# A nanobody against a DUF4224 protein from Pandoraea

The surface this nanobody covers is a largely helical patch on a DUF4224 domain-containing protein from Pandoraea, where methionine, leucine and valine side chains lie next to several glutamates. Structures and effects on binding all come from computer predictions, and none has been measured.

Target sequence, possibly one domain of the full protein: MSLLVTPIFLTKDEIREMTGRVRYKSQALVLSALGIEHKVRPDGSMLVLRAHVEQSLGGVTKTQTRQRVYEIDRSTL

Starting nanobody (VHH): QVQLQESGGGLVQPGGSLRLSCAASGSIESLLGLGWYRQPPGKQREWVATILGYRYIVYADSVKGRFAISRDNAKNTVYLQMNDLKPEDTAVYYCNAEDFDGQSWGQGTQVTVSS

Computed backbone of the complex, before any changes:
């Protein structure tokens, strides 16, 4: 509740939500198809920088590195 | 690949609201990504908002708190609710869908914010 800091890496729950997949290999396939850079942790889970998600989505301009997911608006929770 | 058709654009005064719709020719539930992009007059296309996977939603900073993306899987439709519109929101808005086979784009709908 007091945590307003956005982690630099996506959480395992966020990766499940973002990919719509539970299995690690399936998550990797979705990330690759979306063009989202990722690495595999020793436990098989995905390591994804939050900034890379934004970069992939905004592939037309250099503003990708300045765009961040900050959802402070209660209407989207 | 799914076919997409945008609607709901128009002329609106600053501070006004519009809701854009994007009708898909088939199921959107299993698509990898659904989103909105826009191209302002004389500028390159820019990203607006995207739904990835189940419910992972990301907005461009310029529209956070004013725009809301949503979808209705039963109607195979994606929405963009645009509130507190500003002249700089004037653009052609494009719907985008991505699956393993690639991306699909709509033809665009014009939004003009002017007094």
């Amino acid at each position: 509740m007091s945590l307003l800091v956005t982690p630099i890496f996506l959480t395992k729950d966020e990766i499940r939500e973002m990919t719509g997949r539970v299995r690690y290999k399936s998550q990797a396939l979705v990330l690759s198809a979306l063009g989202i850079e990722h690495k595999v942790r020793p436990d098989g889970s995905m390591l994804v920088l939050r900034a890379h998600v934004e970069q992939s989505l905004g592939g037309v301009t250099k503003t990708q590195t300045r765009q961040r997911v900050y959802e402070i608006d209660r209407s989207t929770l | 690949q799914v076919q997409l058709q945008e609607s709901g654009g128009g002329l609106v005064q600053p501070g006004g609201s519009l809701r854009l719709s994007c009708a898909a020719s088939g199921s959107i539930e299993s698509l990898l990504g659904l989103g909105w992009y826009r191209q302002p007059p004389g500028k390159q296309r820019e990203w607006v908002a995207t739904i990835l996977g189940y419910r992972y939603i990301v907005y461009a900073d310029s529209v956070k708190g004013r725009f809301a993306i949503s979808r209705d899987n039963a109607k195979n439709t994606v929405y963009l609710q645009m509130n507190d519109l500003k002249p700089e929101d004037t653009a052609v808005y494009y719907c985008n869908a991505e699956d393993f086979d690639g991306q699909s784009w709509g033809q665009g709908t014009q939004v003009t914010v002017s007094s």

Residues are numbered sequentially along each chain, without an antibody numbering scheme. Initially, the binder's CDR1 and CDR3 loops meet the target around Val30 and Leu34, CDR2 lies along the target's Glu14, Glu17 and Met18, and the framework reaches the target's Leu57. Each mutant is built on the running best and compared with it, beginning with the starting design.

## Y56N and E98Q

The binder's Tyr56, in CDR2, rests against the target's Glu14, Glu17 and Met18, while its Glu98, in CDR3, touches the target's Leu34. With both swapped for amides, predicted affinity is far lower. The model cannot place this mutant reliably. Losing the broad tyrosine ring is a plausible cause, though the swaps cannot be separated here.

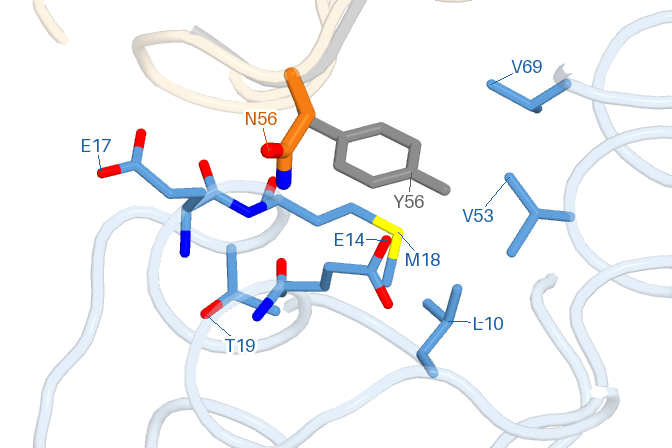
Y56N near the target's Glu14, Glu17 and Met18, with the old side chain gray, the new one orange and target residues blue. Dashes in these pictures mark polar contacts in a single prediction; the discussion ignores those that don't recur across predictions.

## T50V and V58R

In CDR2, the binder's Thr50 touches the target's Leu57, and its Val58 touches the target's Glu54 and Leu57. The pair is expected to hurt. The binder moves, with Val50 keeping the old contact and Tyr56 reaching the target's Leu10. The new Arg58 forms a salt bridge to the target's Glu14 but also approaches the target's Arg50. Repulsion there, and the loss of valine's contacts, may outweigh the bridge.

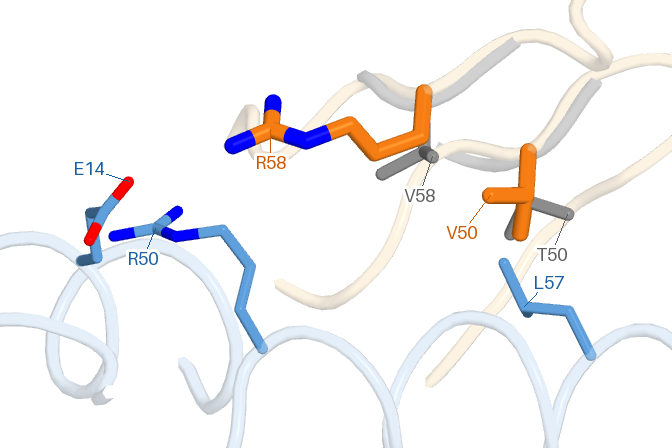
T50V and V58R with the target's Glu14, Arg50 and Leu57.

## Y56G

This swap alone removes the binder side chain that covers the target's Glu14, Glu17 and Met18. By the model, the mutant is much less likely to bind. No dependable complex emerges, suggesting that the ring anchors CDR2, although glycine may also loosen the loop.

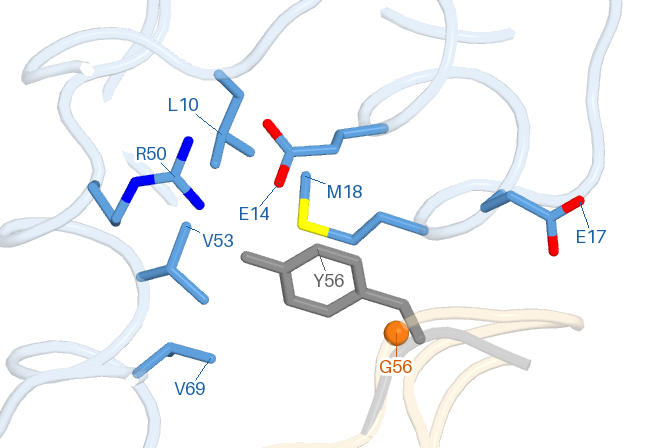
Y56G beside the target's Glu14, Glu17 and Met18.

## L32V and Y54F

The binder's Leu32, in CDR1, lies against the target's Val30 and Leu34. Its Tyr54, in CDR2, touches the target's Glu17 and Gly20 and hydrogen-bonds to the backbone of each. Predicted affinity is much lower after these swaps. Val32 keeps both partners in an altered pose, while Phe54 loses the bond to Gly20. The shorter valine may fit less snugly, or the missing hydroxyl may matter in this pose.

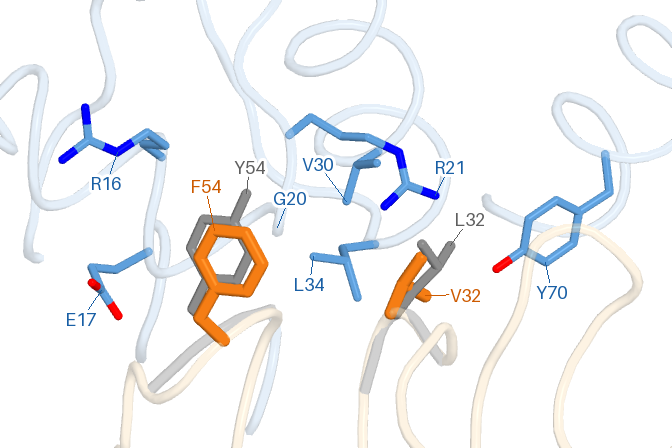
L32V and Y54F with the target's Glu17, Gly20, Val30 and Leu34.

## G53N and Y54F

The binder's Gly53 makes a main-chain hydrogen bond with the target's Met18, next to where its Tyr54 meets the target's Glu17 and Gly20. Changing both is expected to hurt severely. The binder's position becomes uncertain. Glycine may permit a close backbone approach that asparagine hinders, but Y54F could share the blame.

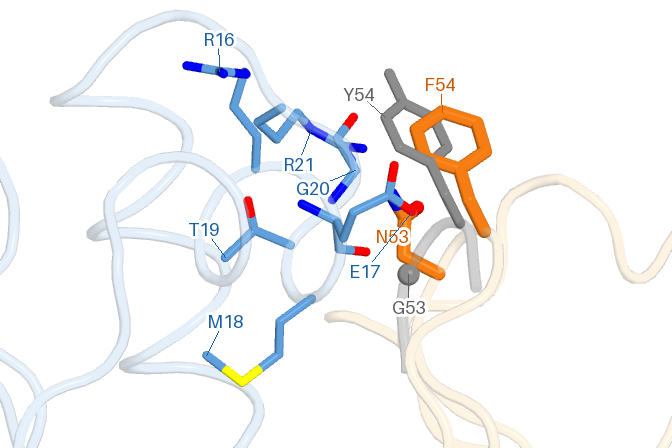
G53N and Y54F near the target's Glu17, Met18 and Gly20.

## L52Y and I57F

In CDR2, the binder's Leu52 sits between the target's Met18 and Leu34, whereas its Ile57 has no lasting contact. This mutant is far less likely to bind, by the model, which finds no convincing arrangement for it. A tyrosine hydroxyl may suit this greasy spot poorly, and an indirect effect of Phe57 is also possible.

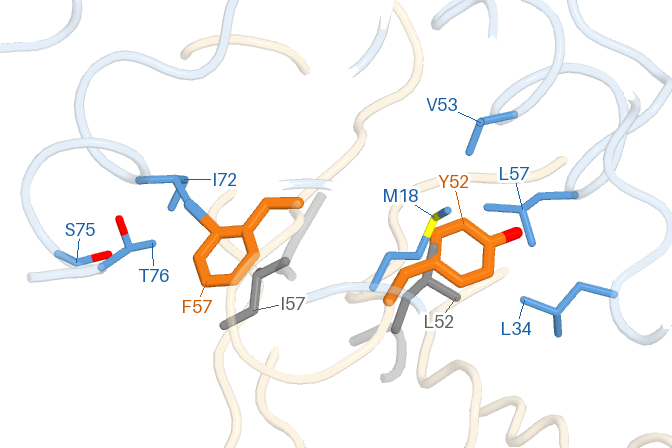
L52Y and I57F with the target's Met18, Leu34, Val53 and Leu57.

## L32F and L52K

Both binder leucines touch the target's Leu34, with Leu32 also reaching the target's Val30 and Leu52 its Met18. Predicted affinity is far lower without them, and the complex is too uncertain to read contacts from. Lysine would bring a charge into nonpolar surroundings, and phenylalanine may crowd its neighbors.

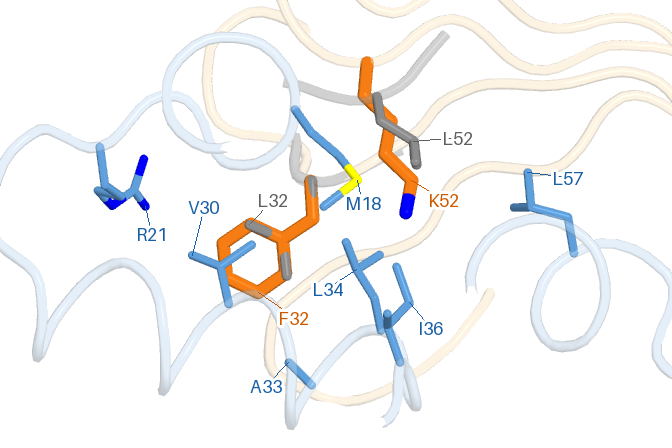
L32F and L52K near the target's Met18, Val30 and Leu34.

## E98P

The binder's Glu98 holds an acidic side chain against the target's Leu34. Proline here is expected to help, and the mutant becomes the running best. Pro98 still touches Leu34, and as the binder resettles, its Tyr37 reaches the target's Val60 and its Tyr56 the target's Leu10. Removing an acid from a nonpolar contact may explain the gain, as may a stiffer CDR3.

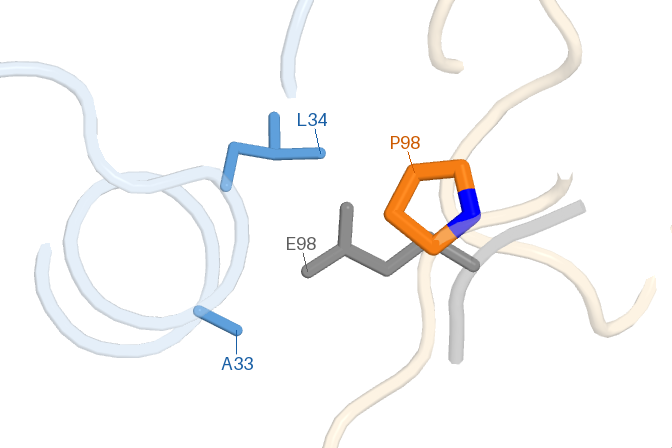
E98P beside the target's Ala33 and Leu34.

## E29D

The binder's Glu29, in CDR1, makes no regular contact with the target. Shortening it gives a lower predicted affinity. Asp29 also stays clear, yet the binder's Tyr54 loses its contacts with the target's Arg16 and Glu17, including a backbone hydrogen bond. How the swap would cause this is unclear.

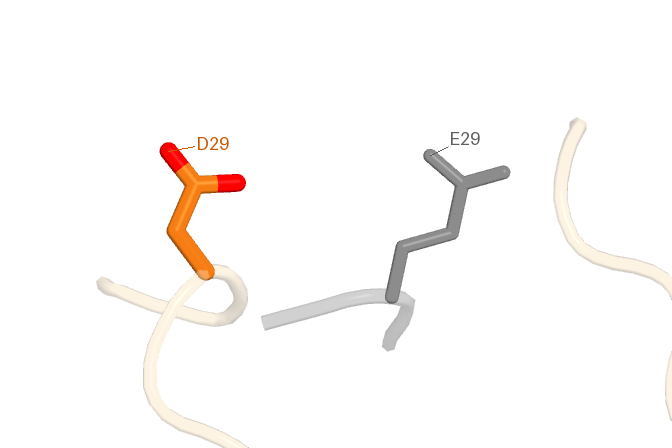
E29D, with no target residue near enough to draw.

## L52F

The binder's Leu52, between the target's Met18 and Leu34, becomes a larger, aromatic residue. The model rates this mutant less likely to bind. Phe52 keeps both partners and adds the target's Ile36, Val53 and Leu57, but the pose changes. The binder's Tyr37 leaves the target's Val60, its Tyr54 draws back from the target's Arg16 and Glu17, and its Asp61 nears the target's like-charged Glu54. These costs may outweigh the wider contact.

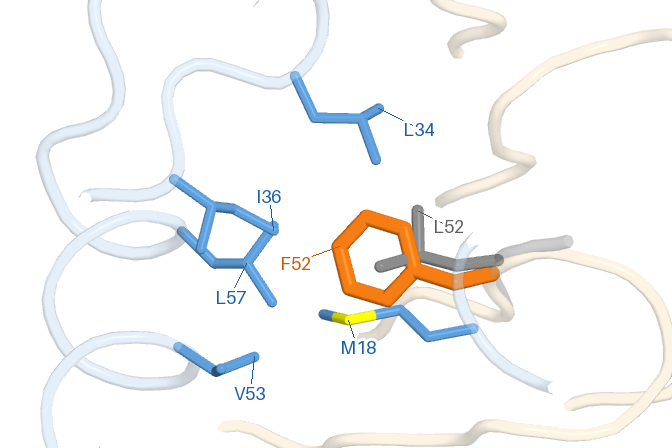
L52F among the target's Met18, Leu34, Ile36, Val53 and Leu57.

## L52F and P98K

Here the binder's Leu52, which touches the target's Met18 and Leu34, changes together with its Pro98, also on Leu34. Predicted affinity is higher, and both swaps enter the running best. Phe52 again extends to the target's Ile36, Val53 and Leu57, while Lys98 keeps the Leu34 contact. The binder shifts, giving up contacts with the target's Arg16, Gly58 and Val60.

Only binder position 98 differs from the previous mutant, so lysine outperforms proline when Phe52 is present. A more flexible CDR3 might accommodate the ring better, but the contacts do not settle this.

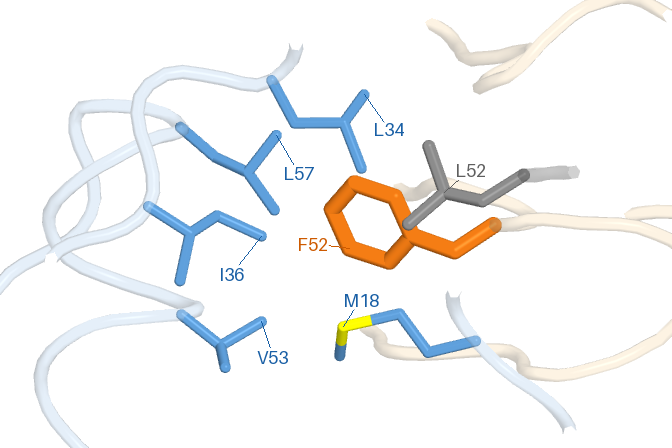
L52F, one of the two swaps, with the target's Met18, Leu34, Ile36, Val53 and Leu57.

## F52H and I57L

The binder's Phe52 now spans the target's Met18, Leu34, Ile36, Val53 and Leu57, while the binder's Ile57 remains out of contact. These swaps are expected to hurt badly. His52 loses Ile36 and Val53 as the binder moves, and the binder's new Leu57 finds no partner. The smaller, more polar ring probably fills the hydrophobic site poorly, though it is not tested alone.

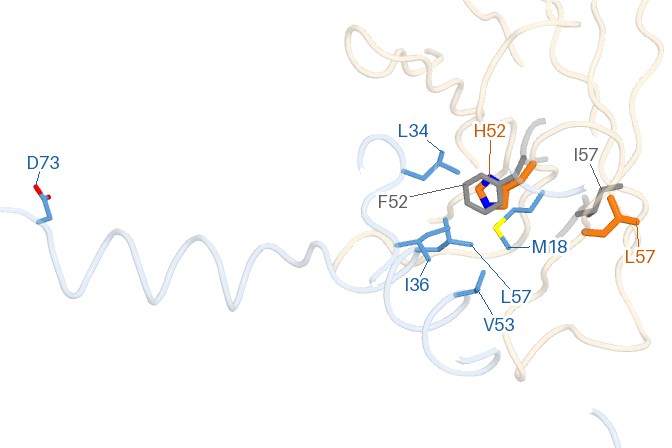
F52H and I57L with the target's Met18, Leu34, Ile36, Val53 and Leu57.

## Y54N and I57E

In the running best, the binder's Tyr54 only grazes the target's Glu17, and its Ile57 has no consistent partner. Predicted affinity is essentially unchanged, and the swaps are not kept. Neither new residue engages the target, so both positions seem to tolerate polar side chains in this pose.

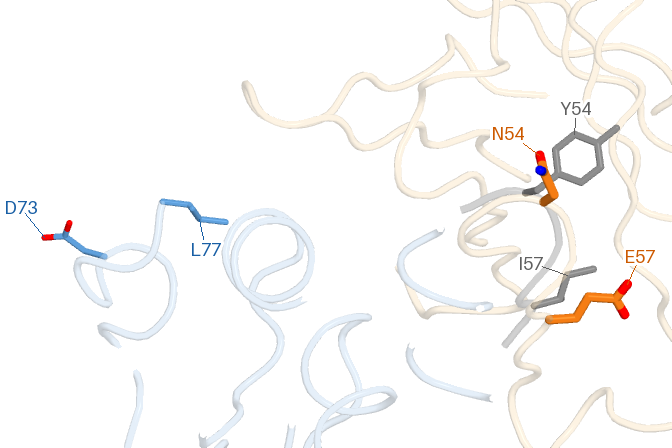
Y54N and I57E with the target's Asp73 and Leu77.

## L32Y

The binder's Leu32 still lies against the target's Val30 and Leu34. With tyrosine there, the design is much less likely to bind, by the model. Tyr32 adds the target's Ala33, but the binder's Phe100 loses the target's Leu29 and Val30. The bulky ring appears to displace CDR3 from a surface the two loops share.

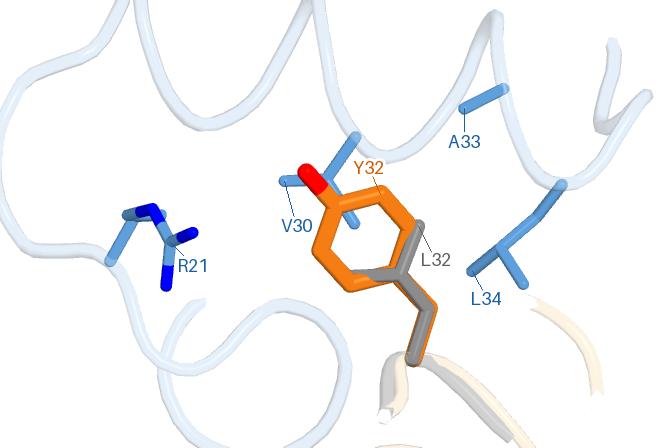
L32Y beside the target's Val30, Ala33 and Leu34.

## G53R and Y56H

The binder's Gly53 bonds through its backbone to the target's Met18. Its Tyr56 covers the target's Glu14, Glu17 and Met18, and now hydrogen-bonds to Glu14. The double swap brings a much lower predicted affinity.

Arg53 bonds to the backbone of the target's Glu17 and Met18, while His56 bonds to the target's Glu14 and Arg50 and touches its Tyr70 and Ile72. In the changed pose, the binder's Leu32 leaves the target's Val30, and its Trp47 slides off the target's Glu54 and Leu57. The new hydrogen bonds apparently cannot replace the original fit.

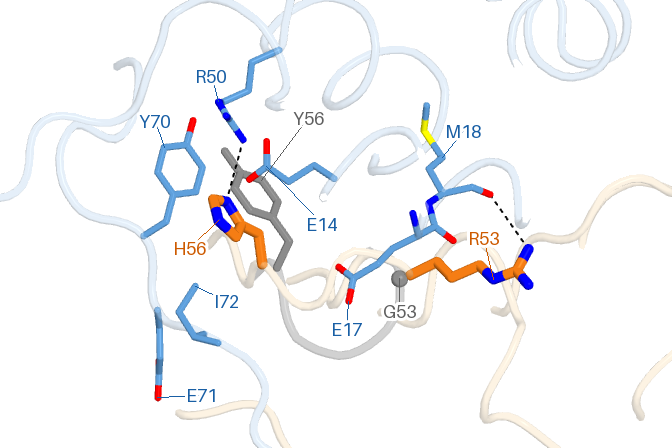
G53R and Y56H with the target's Glu14, Glu17, Met18, Arg50 and Tyr70.

## L31M

The binder's Leu31, in CDR1, has no stable contact with the target. Methionine is expected to make little difference and is not carried forward. The pose moves, but Met31 also stays out of the interface, which probably explains the indifference.

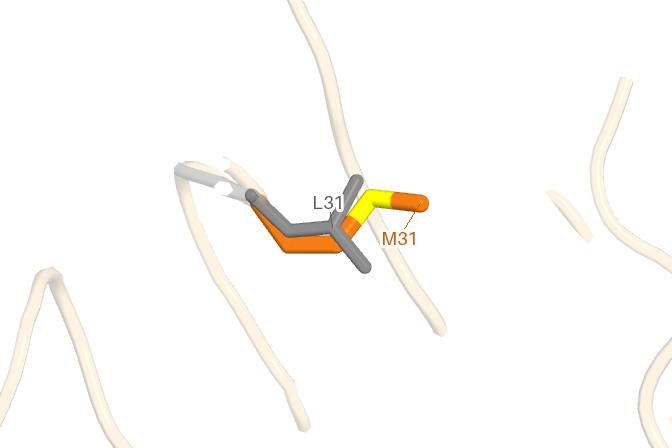
L31M, with no target residue within drawing distance.

## G33S and Y54Q

The binder's Gly33, in CDR1, just brushes the target's Leu34, and its Tyr54 makes similarly faint contact with the target's Glu17. By the model, this mutant is more likely to bind, and it becomes the running best. Ser33 remains only lightly in touch with Leu34, and Gln54 has no regular partner. These contacts do not explain the gain, and neither swap can be credited individually.

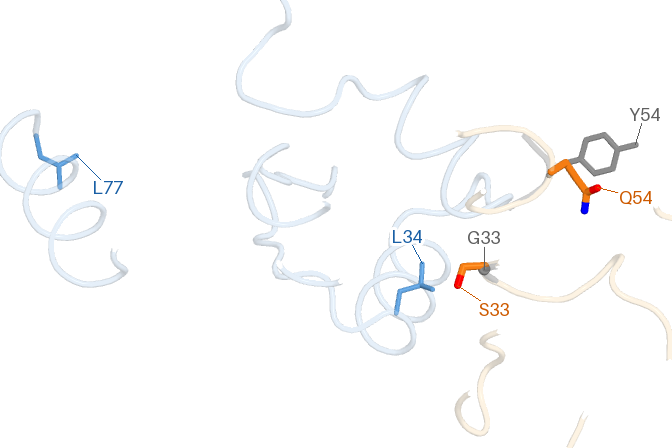
G33S and Y54Q with the target's Leu34 and Leu77.

## L32F and Y56R

The binder's Leu32 meets the target's Val30 and Leu34, and its Tyr56 lies over the target's Glu14, Glu17 and Met18. Replacing both is expected to do considerable harm. No trustworthy complex results. Arginine might seem suited to the glutamates, but it gives up the tyrosine ring, while Phe32 may crowd CDR3 as Tyr32 appears to.

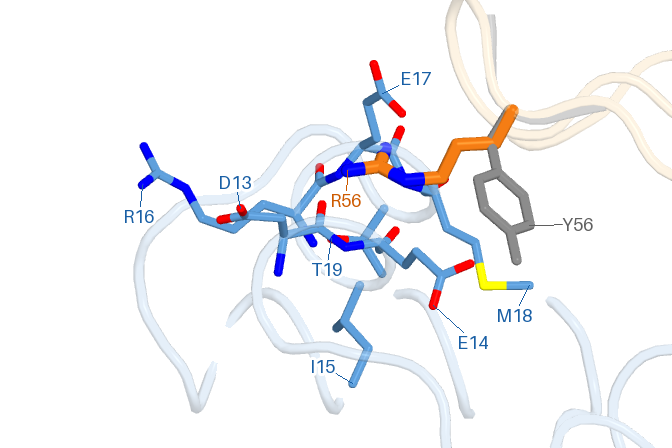
Y56R, one of the two swaps, near the target's Glu14, Glu17 and Met18.

## G53W and Y56L

These swaps replace the binder's Gly53, bonded to the backbone of the target's Met18, and its Tyr56, which bonds to the target's Glu14 and covers Glu17 and Met18. Predicted affinity is far lower. Trp53 loses the backbone bond and rests on the target's Thr19 and Gly20. Leu56 keeps Glu17 and Met18 and adds the target's Tyr70, but loses Glu14. The binder shifts, and a new salt bridge from its Asp61 to the target's Arg68 seems insufficient compensation.

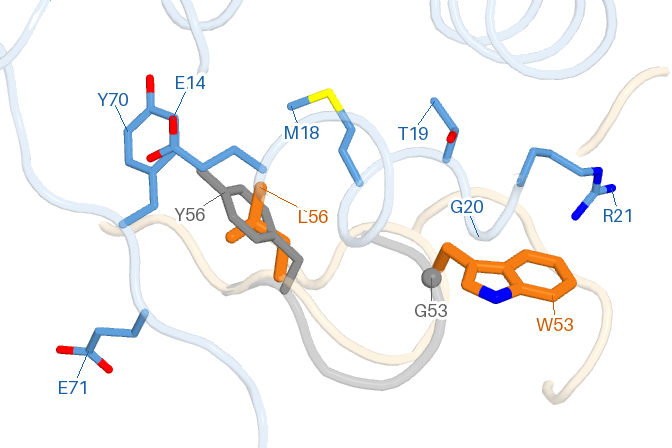
G53W and Y56L with the target's Glu14, Met18, Thr19, Gly20 and Tyr70.

## The resulting design

The best design overall carries G33S, L52F, Y54Q and E98K. Its predicted affinity is far higher than that of the start, and its interface is modelled with confidence.

Final sequence: QVQLQESGGGLVQPGGSLRLSCAASGSIESLLSLGWYRQPPGKQREWVATIFGQRYIVYADSVKGRFAISRDNAKNTVYLQMNDLKPEDTAVYYCNAKDFDGQSWGQGTQVTVSS

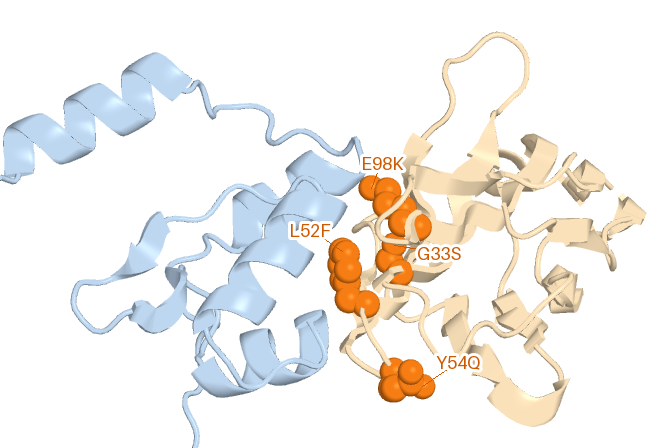
The whole final complex, with the target pale blue, the binder pale orange and the side chains that differ from the start as orange spheres.

## What this target wants from a binder

The predictions favor a hydrophobic center that covers the target's Met18, Leu34, Ile36, Val53 and Leu57. Phenylalanine at binder position 52 does this, but its benefit is seen only alongside Lys98. Mutants with tyrosine, histidine or lysine at 52 fare much worse, though each carries a second swap. Nearby, the model prefers leucine at binder position 32, leaving room for the binder's Phe100 on the target's Leu29, Val30 and Ala33. An aromatic ring at 32 is best avoided.

Along the acidic edge, the predictions favor the binder's Tyr56, with its ring over the target's Glu17 and Met18 and a hydrogen bond to Glu14. They also favor keeping the binder's Gly53 for its backbone bond to Met18, although that residue is never changed alone. In the final design, the binder's Arg55 adds a salt bridge to the target's Glu17, and its Tyr37, Trp47 and Thr50 hold the target's Leu57.

Binder position 98 does better in the predictions without its acid, position 31 accepts methionine, and positions 54 and 57 tolerate polar residues in the later pose. Swaps that bring like charges together or pull established contacts apart are generally disfavored, even when they add a hydrogen bond or salt bridge.